# Substitutions in a nanobody modelled against a transcobalamin-like domain

The target was the Transcobalamin-like C-terminal domain-containing protein from Bacilli.

Target sequence: MKKWLFLMSASATLVACGTEATETAESINQANDLIEVTINVAVDGETIEDGSITSNVEEDAVLFDVMEASFDVEDEDGFITAINGYEQDEDANKYWLFDLNGEMAPVGAQDLELSDGDVVDFNLEELE

Starting nanobody, numbered sequentially along the chain: QVQLQESGGGLVQAGGSLRLSCAASGITQGYAMAAWYRQTPGKQRERIAIILGERQKFYVDSVKGRFTISRDDAKNTMYLQMNSLIPEDTAVYYCNLSEYKSKKAESFWGRGTQVTVSS

In silico complex, binder last:
């Protein structure tokens, strides 16, 4: 009741205040159990156009699904091979890899369930 | 606690082969991502091979075609098959893996094993 009442009333109020959106995002037991995640996409260490986003997604959302919803993604069996037209290049030994919260990704994108405050950094870079 | 033990290093002549093993103990959920690194004196540690899941394998150019990363999940052991060794492959080799548990990643390192390739 308190959390859901604030979410519904705060949603109407929160369109006017970004700080309040953060305070009400703690709700976790209904359709408005959203978490905030940050995704950065770079090529050779340079963030691409429209490559830095903050998104509100369902609790336990899968990274791969968030990527498909947020970017133009191509994959092979859930392993991302292109983002927004930037394709990996096996001849140049360049691949799409990502970090989770500053650490090398522990699982592939289709197996990663996101948590509130997660920061995901995709980088297309030559492995050298 | 998770502990990694590398083995299989040693002295080998150029053109020879070695197989490195990285045995993990204390792993409760297995691992999806693992890597081999190497470090030569006076240089920073470099990642040379990555395995993601069962089939996604990536190598730096200096070892591509000569080294093969693999894993045996039943034993929680990762391998690096090193063929056509050259003196420039002389380094301390480290394994690194991540355990993904309760939506958190934790990274672990072995203590390293010396590989020396003589002319």
């Amino acid at each position: 009741m308190k959390k859901w009442l604030f979410l519904m009333s705060a949603s109407a109020t929160l369109v006017a205040c970004g700080t309040e959106a953060t305070e009400t995002a703690e709700s976790i037991n209904q359709a408005n159990d959203l978490i905030e995640v940050t995704i950065n996409v770079a090529v050779d260490g340079e963030t691409i156009e429209d490559g830095s986003i903050t998104s509100n997604v369902e609790e336990d959302a899968v990274l791969f699904d968030v990527m498909e919803a947020s970017f133009d993604v191509e994959d092979e069996d859930g392993f991302i091979t292109a983002i927004n037209g930037y394709e990996q290049d096996e001849d140049a030994n360049k691949y799409w890899l990502f970090d989770l919260n500053g650490e090398m990704a522990p699982v592939g994108a289709q197996d990663l369930e996101l948590s509130d405050g997660d920061v995901v950094d995709f980088n297309l870079e030559e492995l050298e | 606690q998770v502990q990694l033990q590398e083995s299989g290093g040693g002295l080998v002549q150029a053109g020879g082969s070695l197989r490195l093993s990285c045995a993990a103990s204390g792993i409760t959920q297995g691992y999806a991502m693992a890597a081999w690194y190497r470090q030569t004196p006076g240089k920073q540690r470099e990642r040379i091979a990555i395995i993601l899941g069962e089939r996604q394998k990536f190598y730096v150019d200096s070892v591509k075609g000569r080294f093969t990363i693999s894993r045996d999940d039943a034993k929680n052991t990762m391998y690096l098959q090193m063929n056509s060794l050259i003196p420039e492959d002389t380094a301390v080799y480290y394994c690194n893996l991540s355990e993904y548990k309760s939506k958190k990643a934790e990274s672990f390192w072995g203590r390293g094993t010396q590989v020396t390739v003589s002319s």

All structures and binding effects were predicted from computer models, and none was measured.

(1) The starting nanobody served as the template for Y100F in CDR3. Its Tyr100 lay against target Pro106, Val107 and Leu112 and hydrogen-bonded to the Glu113 backbone. When this substitution was made, predicted binding fell sharply. The mutant could not be placed reliably on the target. Since phenylalanine lacks only the hydroxyl, that hydrogen bond was probably important.

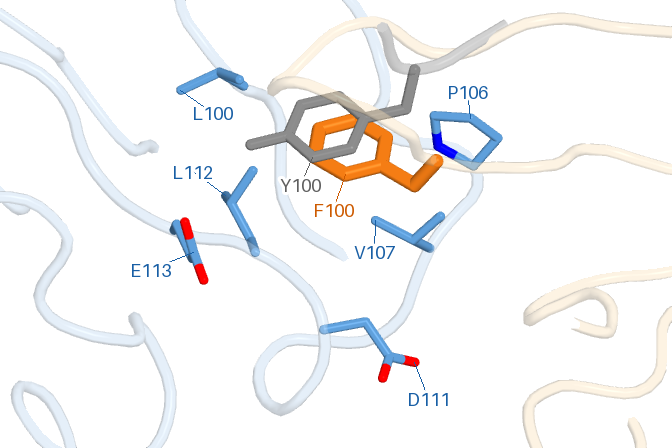
Y100F near target Pro106, Val107, Leu112 and Glu113, with the old side chain gray, the new one orange and target residues blue. Dashes in these pictures mark polar contacts in a single prediction; the text goes by what most predictions agree on, which may be fewer bonds.

(2) M33F replaced a CDR1 methionine that touched target Met104 and Pro106 and shared a backbone hydrogen bond with the latter. Predicted affinity was greatly diminished relative to the template. No dependable binding mode emerged, perhaps because a bulky, rigid ring could not fit where flexible methionine had.

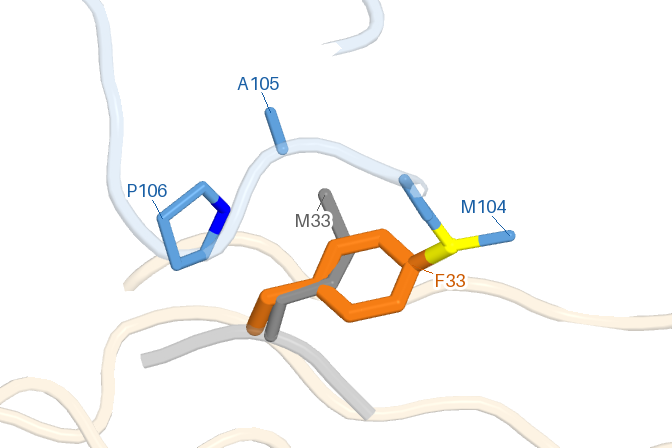
M33F beside target Met104, Ala105 and Pro106.

(3) S107D changed a CDR3 serine that had no consistent contact with the target. With S107D, the binder's modelled hold loosened greatly. Its placement became uncertain, and no lost serine contact accounted for this. An added negative charge may have been unwelcome near so acidic a target.

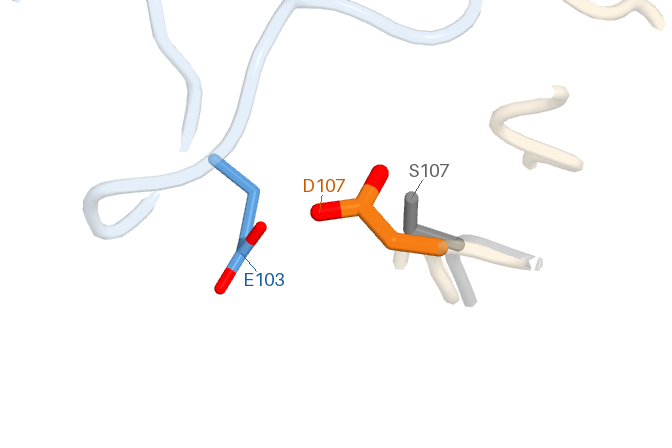
S107D superimposed on the template's pose, near target Glu103.

(4) Y59D altered a CDR2 tyrosine that hydrogen-bonded to target Asn93 through its backbone. The binder bearing Y59D was predicted to engage the target far less tightly than the template. No reliable complex was obtained. Aspartate retains the backbone, so the cause may have lain in its charge or in lost support for the loop.

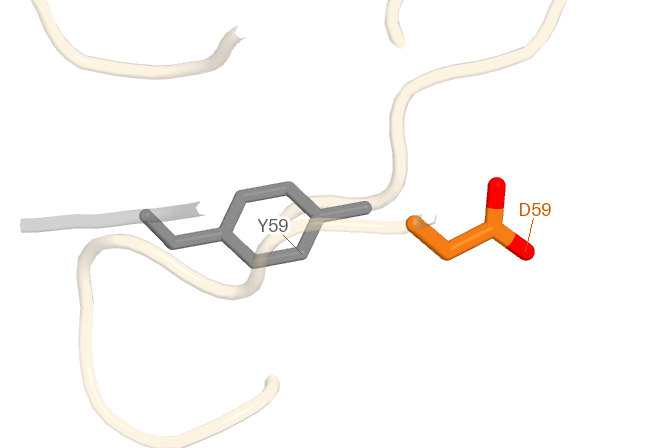
Y59D superimposed on the template's pose, with no target residue close enough to show.

(5) The binder was altered by K103S in CDR3, where Lys103 formed a salt bridge with target Asp60 and rested against Glu113. Its predicted grip was thereby much loosened. The new contacts could not be established, but a short, neutral serine would presumably lose both interactions with these acidic residues.

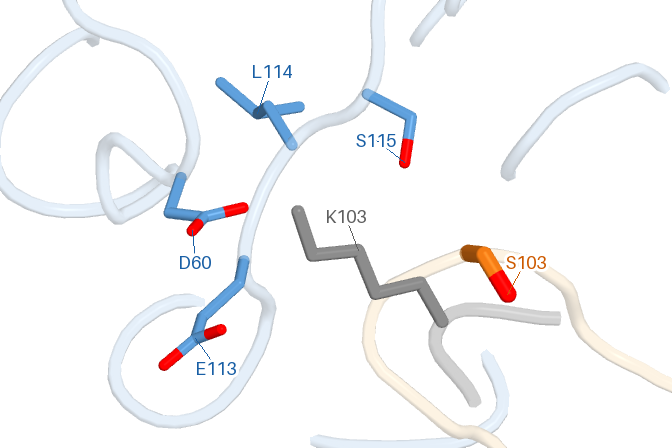
K103S overlaid on the template's pose, with target Asp60, Glu113, Leu114 and Ser115.

(6) Y100Q exchanged the tyrosine spanning target Pro106, Val107, Leu112 and the Glu113 backbone for an amide. On making this substitution, computed binding dropped steeply. The bound orientation was unresolved. Glutamine can donate hydrogen bonds, but probably lacked the reach and flat nonpolar face that this patch required.

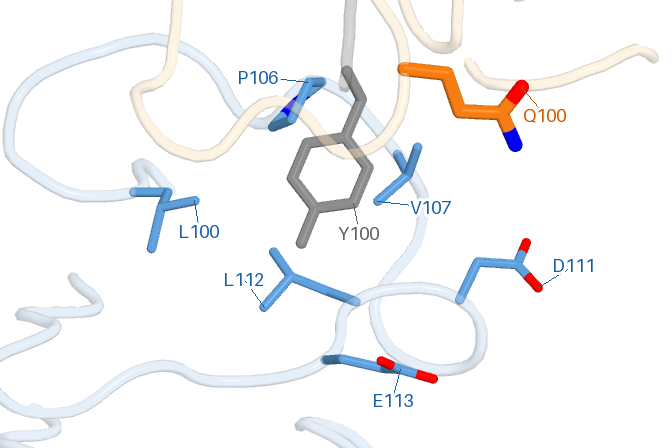
Y100Q overlaid on the template's pose, with target Pro106, Val107, Leu112 and Glu113.

(7) F58W enlarged the CDR2 ring that contacted target Tyr95, Leu97 and Leu127. Expected affinity was diminished compared with the template. The model gave no trustworthy placement. Tryptophan preserves aromatic character, so its larger indole may simply have fitted this hydrophobic patch less well.

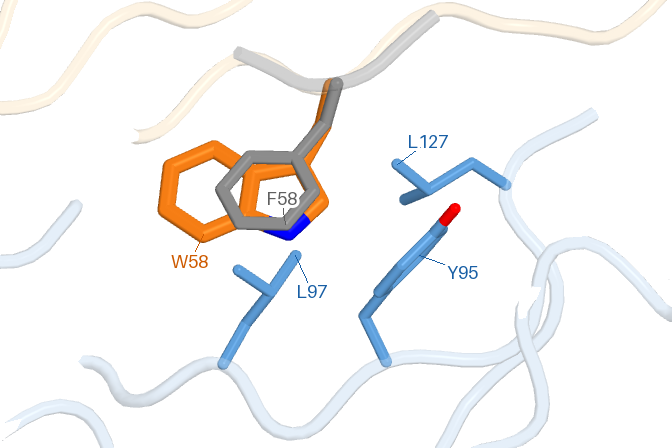
F58W among target Tyr95, Leu97 and Leu127.

(8) Y100I put a branched aliphatic residue in place of the tyrosine that covered target Pro106, Val107 and Leu112 and bonded to Glu113. With Y100I, the predicted hold slackened markedly. No well-defined complex resulted, suggesting that hydrophobicity alone could not replace the ring and its hydroxyl.

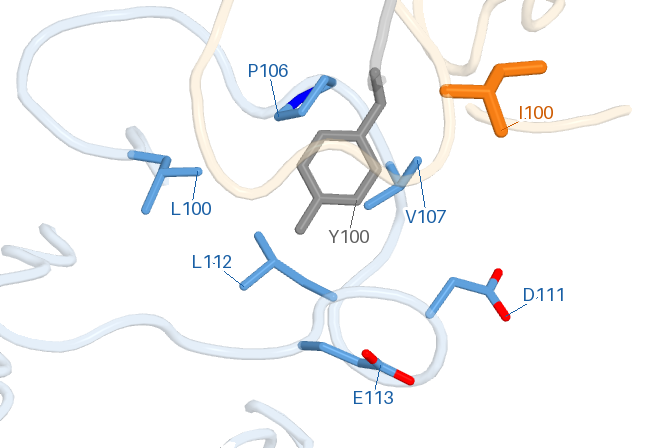
Y100I superimposed on the template's pose, near target Pro106, Val107, Leu112 and Glu113.

(9) K103L replaced the lysine that paired with target Asp60 and touched Glu113. The binder bearing K103L was expected to engage far less tightly than the template. Its position on the target was uncertain. Leucine offered nonpolar bulk yet fared poorly, as serine had, pointing to a need for lysine's charge or reach.

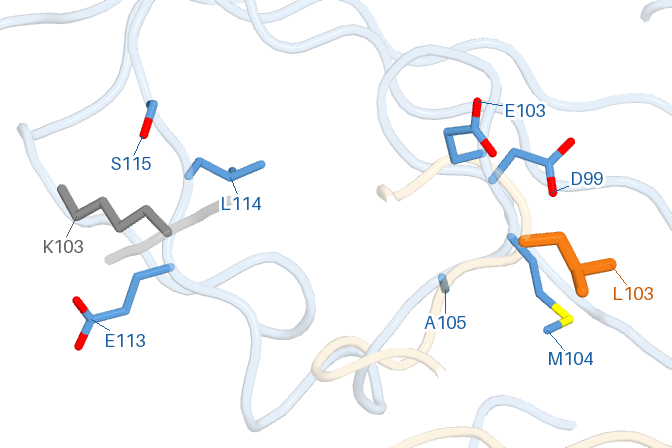
K103L overlaid on the template's pose, with target residues including Glu103, Met104, Glu113 and Leu114.

(10) The binder was altered by Y100M, at the tyrosine contacting target Pro106, Val107, Leu112 and Glu113. Its computed grip was thereby greatly weakened. The new interface could not be defined. All four replacements at this position were consistent with a need for a ring that holds a hydroxyl against the target backbone.

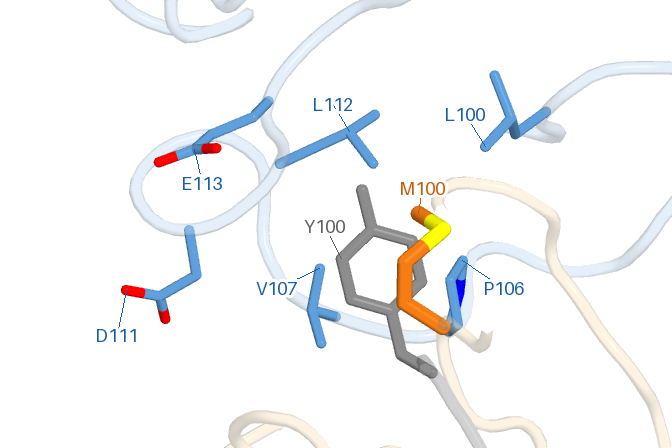
Y100M beside target Pro106, Val107, Leu112 and Glu113.

(11) Y59N introduced a neutral amide where the tyrosine's backbone bonded to target Asn93. When this substitution was made, predicted binding went down. The mutant had no dependable placement. Charge alone was therefore unlikely to explain the larger loss with aspartate, and the ring may have helped to shape CDR2.

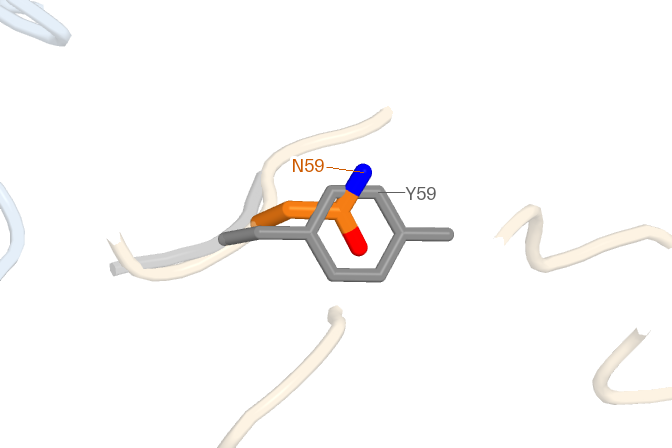
Y59N, with no target residue near enough to be drawn.

(12) A105T enlarged a CDR3 alanine that touched target Pro106. With A105T, the binder's predicted hold tightened, and this mutant became the template. Thr105 still met Pro106, perhaps covering it more fully. Elsewhere, binder Lys64 gained a hydrogen bond to target Tyr95, while binder Ala32, Leu52 and Phe58 lost contact with target Val107, Gly108 and Leu127, respectively. These mixed changes did not clearly explain the gain.

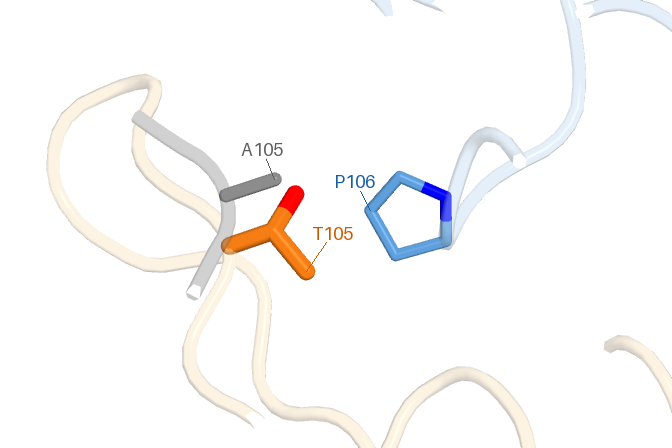
A105T against target Pro106.

(13) F58Y added a hydroxyl to the ring that, in the new template, lay against target Tyr95 and Leu97. Predicted affinity declined relative to that template. Tyr58 kept both contacts, while binder Asp61 came close to the like-charged target Glu128. That repulsion, or the cost of placing a hydroxyl in nonpolar surroundings, may have been responsible.

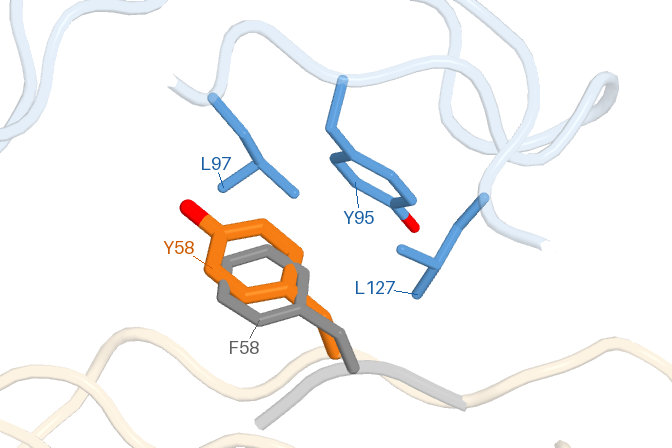
F58Y near target Tyr95, Leu97 and Leu127.

(14) Y59N was now made in the A105T template, where the Tyr59 backbone still bonded to target Asn93. The binder bearing both substitutions was predicted to engage far less tightly than the template. Again no reliable complex emerged. The contacts did not explain the loss, which was compatible with a structural role for the tyrosine.

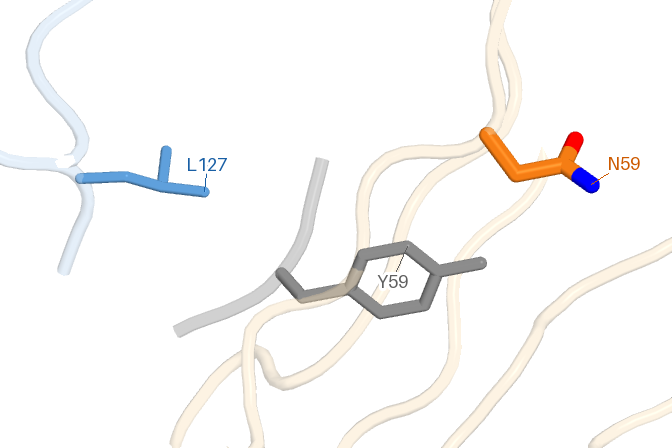
Y59N superimposed on the template's pose, with target Leu127.

(15) The binder was altered by M33T, shortening the side chain that rested on target Met104 and Pro106. Its modelled grip was thereby tightened, and M33T joined A105T in the template. Thr33 touched target Met104, Ala105 and Pro106 and hydrogen-bonded to the backbones of the last two. Binder Ala32, Ala35 and Phe58 gained contacts with target Val107, Met104 and Leu127, respectively, whereas binder Ile50 lost its packing with Met104, Asp61 its packing with Asn93, and Lys64 its bond to Tyr95. A compact hydroxyl-bearing residue probably suited this exposed backbone better than methionine or phenylalanine.

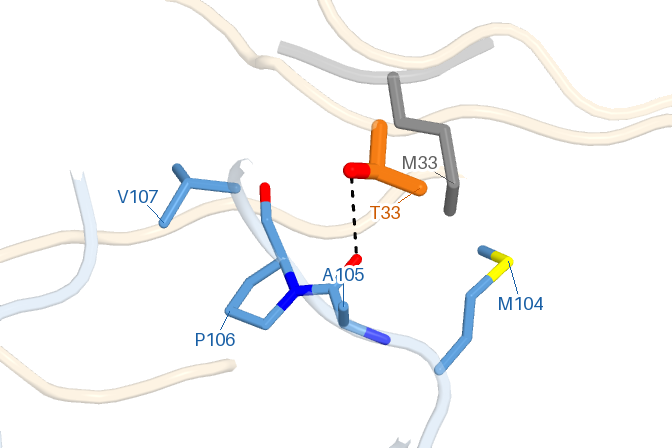
M33T alongside target Met104, Ala105, Pro106 and Val107.

(16) F58L removed the aromatic ring contacting target Tyr95, Leu97 and Leu127. On making this substitution, predicted binding fell steeply. Leu58 retained Tyr95 and Leu127 but no longer reached Leu97. Binder Leu52 also parted from target Phe79, although binder Asp61 gained packing against Asn93. Together with the tryptophan and tyrosine mutants, this suggested a patch closely matched to phenylalanine in size and polarity.

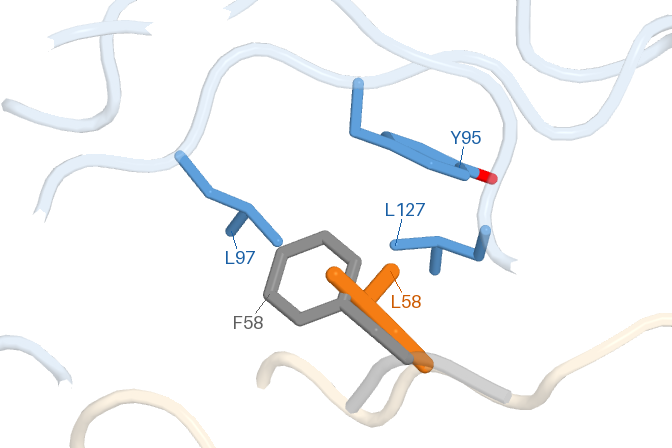
F58L among target Tyr95, Leu97 and Leu127.

(17) S98L replaced a small, polar CDR3 residue that touched target Pro106. Predicted affinity improved over the template, and the substitution was kept. Leu98 reached both Met104 and Pro106, probably burying more of this nonpolar target surface. Binder Ile50, Phe58 and Lys103 gained packing against target Met104, Phe79 and Asp60, respectively, while binder Leu52 lost contact with Phe79.

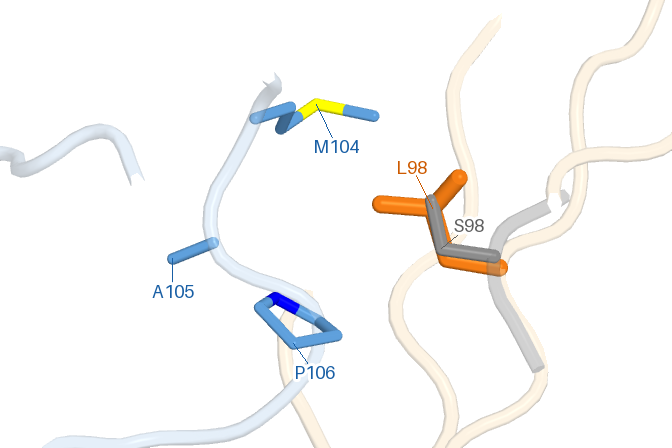
S98L beside target Met104, Ala105 and Pro106.

The best design overall combined M33T, S98L and A105T, and was predicted to bind far more strongly than the starting nanobody.

Final sequence: QVQLQESGGGLVQAGGSLRLSCAASGITQGYATAAWYRQTPGKQRERIAIILGERQKFYVDSVKGRFTISRDDAKNTMYLQMNSLIPEDTAVYYCNLLEYKSKKTESFWGRGTQVTVSS

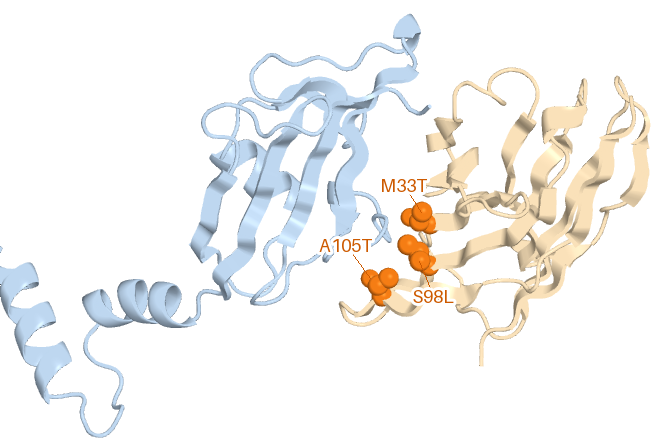
The final complex, with the target pale blue, the binder pale orange and the side chains introduced by M33T, S98L and A105T as orange spheres.

The predictions favored a binder that fitted closely around target Met104 to Val107, where all three retained substitutions met Pro106. This stretch preferred a small hydrogen-bonding threonine at binder position 33, a hydrophobic leucine at 98 and threonine over alanine at 105. Nearby, it favored tyrosine at 100, offering a ring to the nonpolar surface and a hydroxyl to the target's Glu113 backbone, and a long, positive lysine at 103 to pair with target Asp60.

On a second patch, formed by target Phe79, Tyr95, Leu97 and Leu127, the models favored phenylalanine at binder position 58, with Tyr59 preserved beside it. Binder Arg55 formed a salt bridge with target Asp77, and binder Asp61 and Lys64 hydrogen-bonded to target Asn93, although these positions were not varied. The predictions argued against a bulky ring at 33, a larger, smaller or more polar residue at 58, small polar residues at 59, loss of the phenol at 100 or the charge at 103, and an aspartate at 107.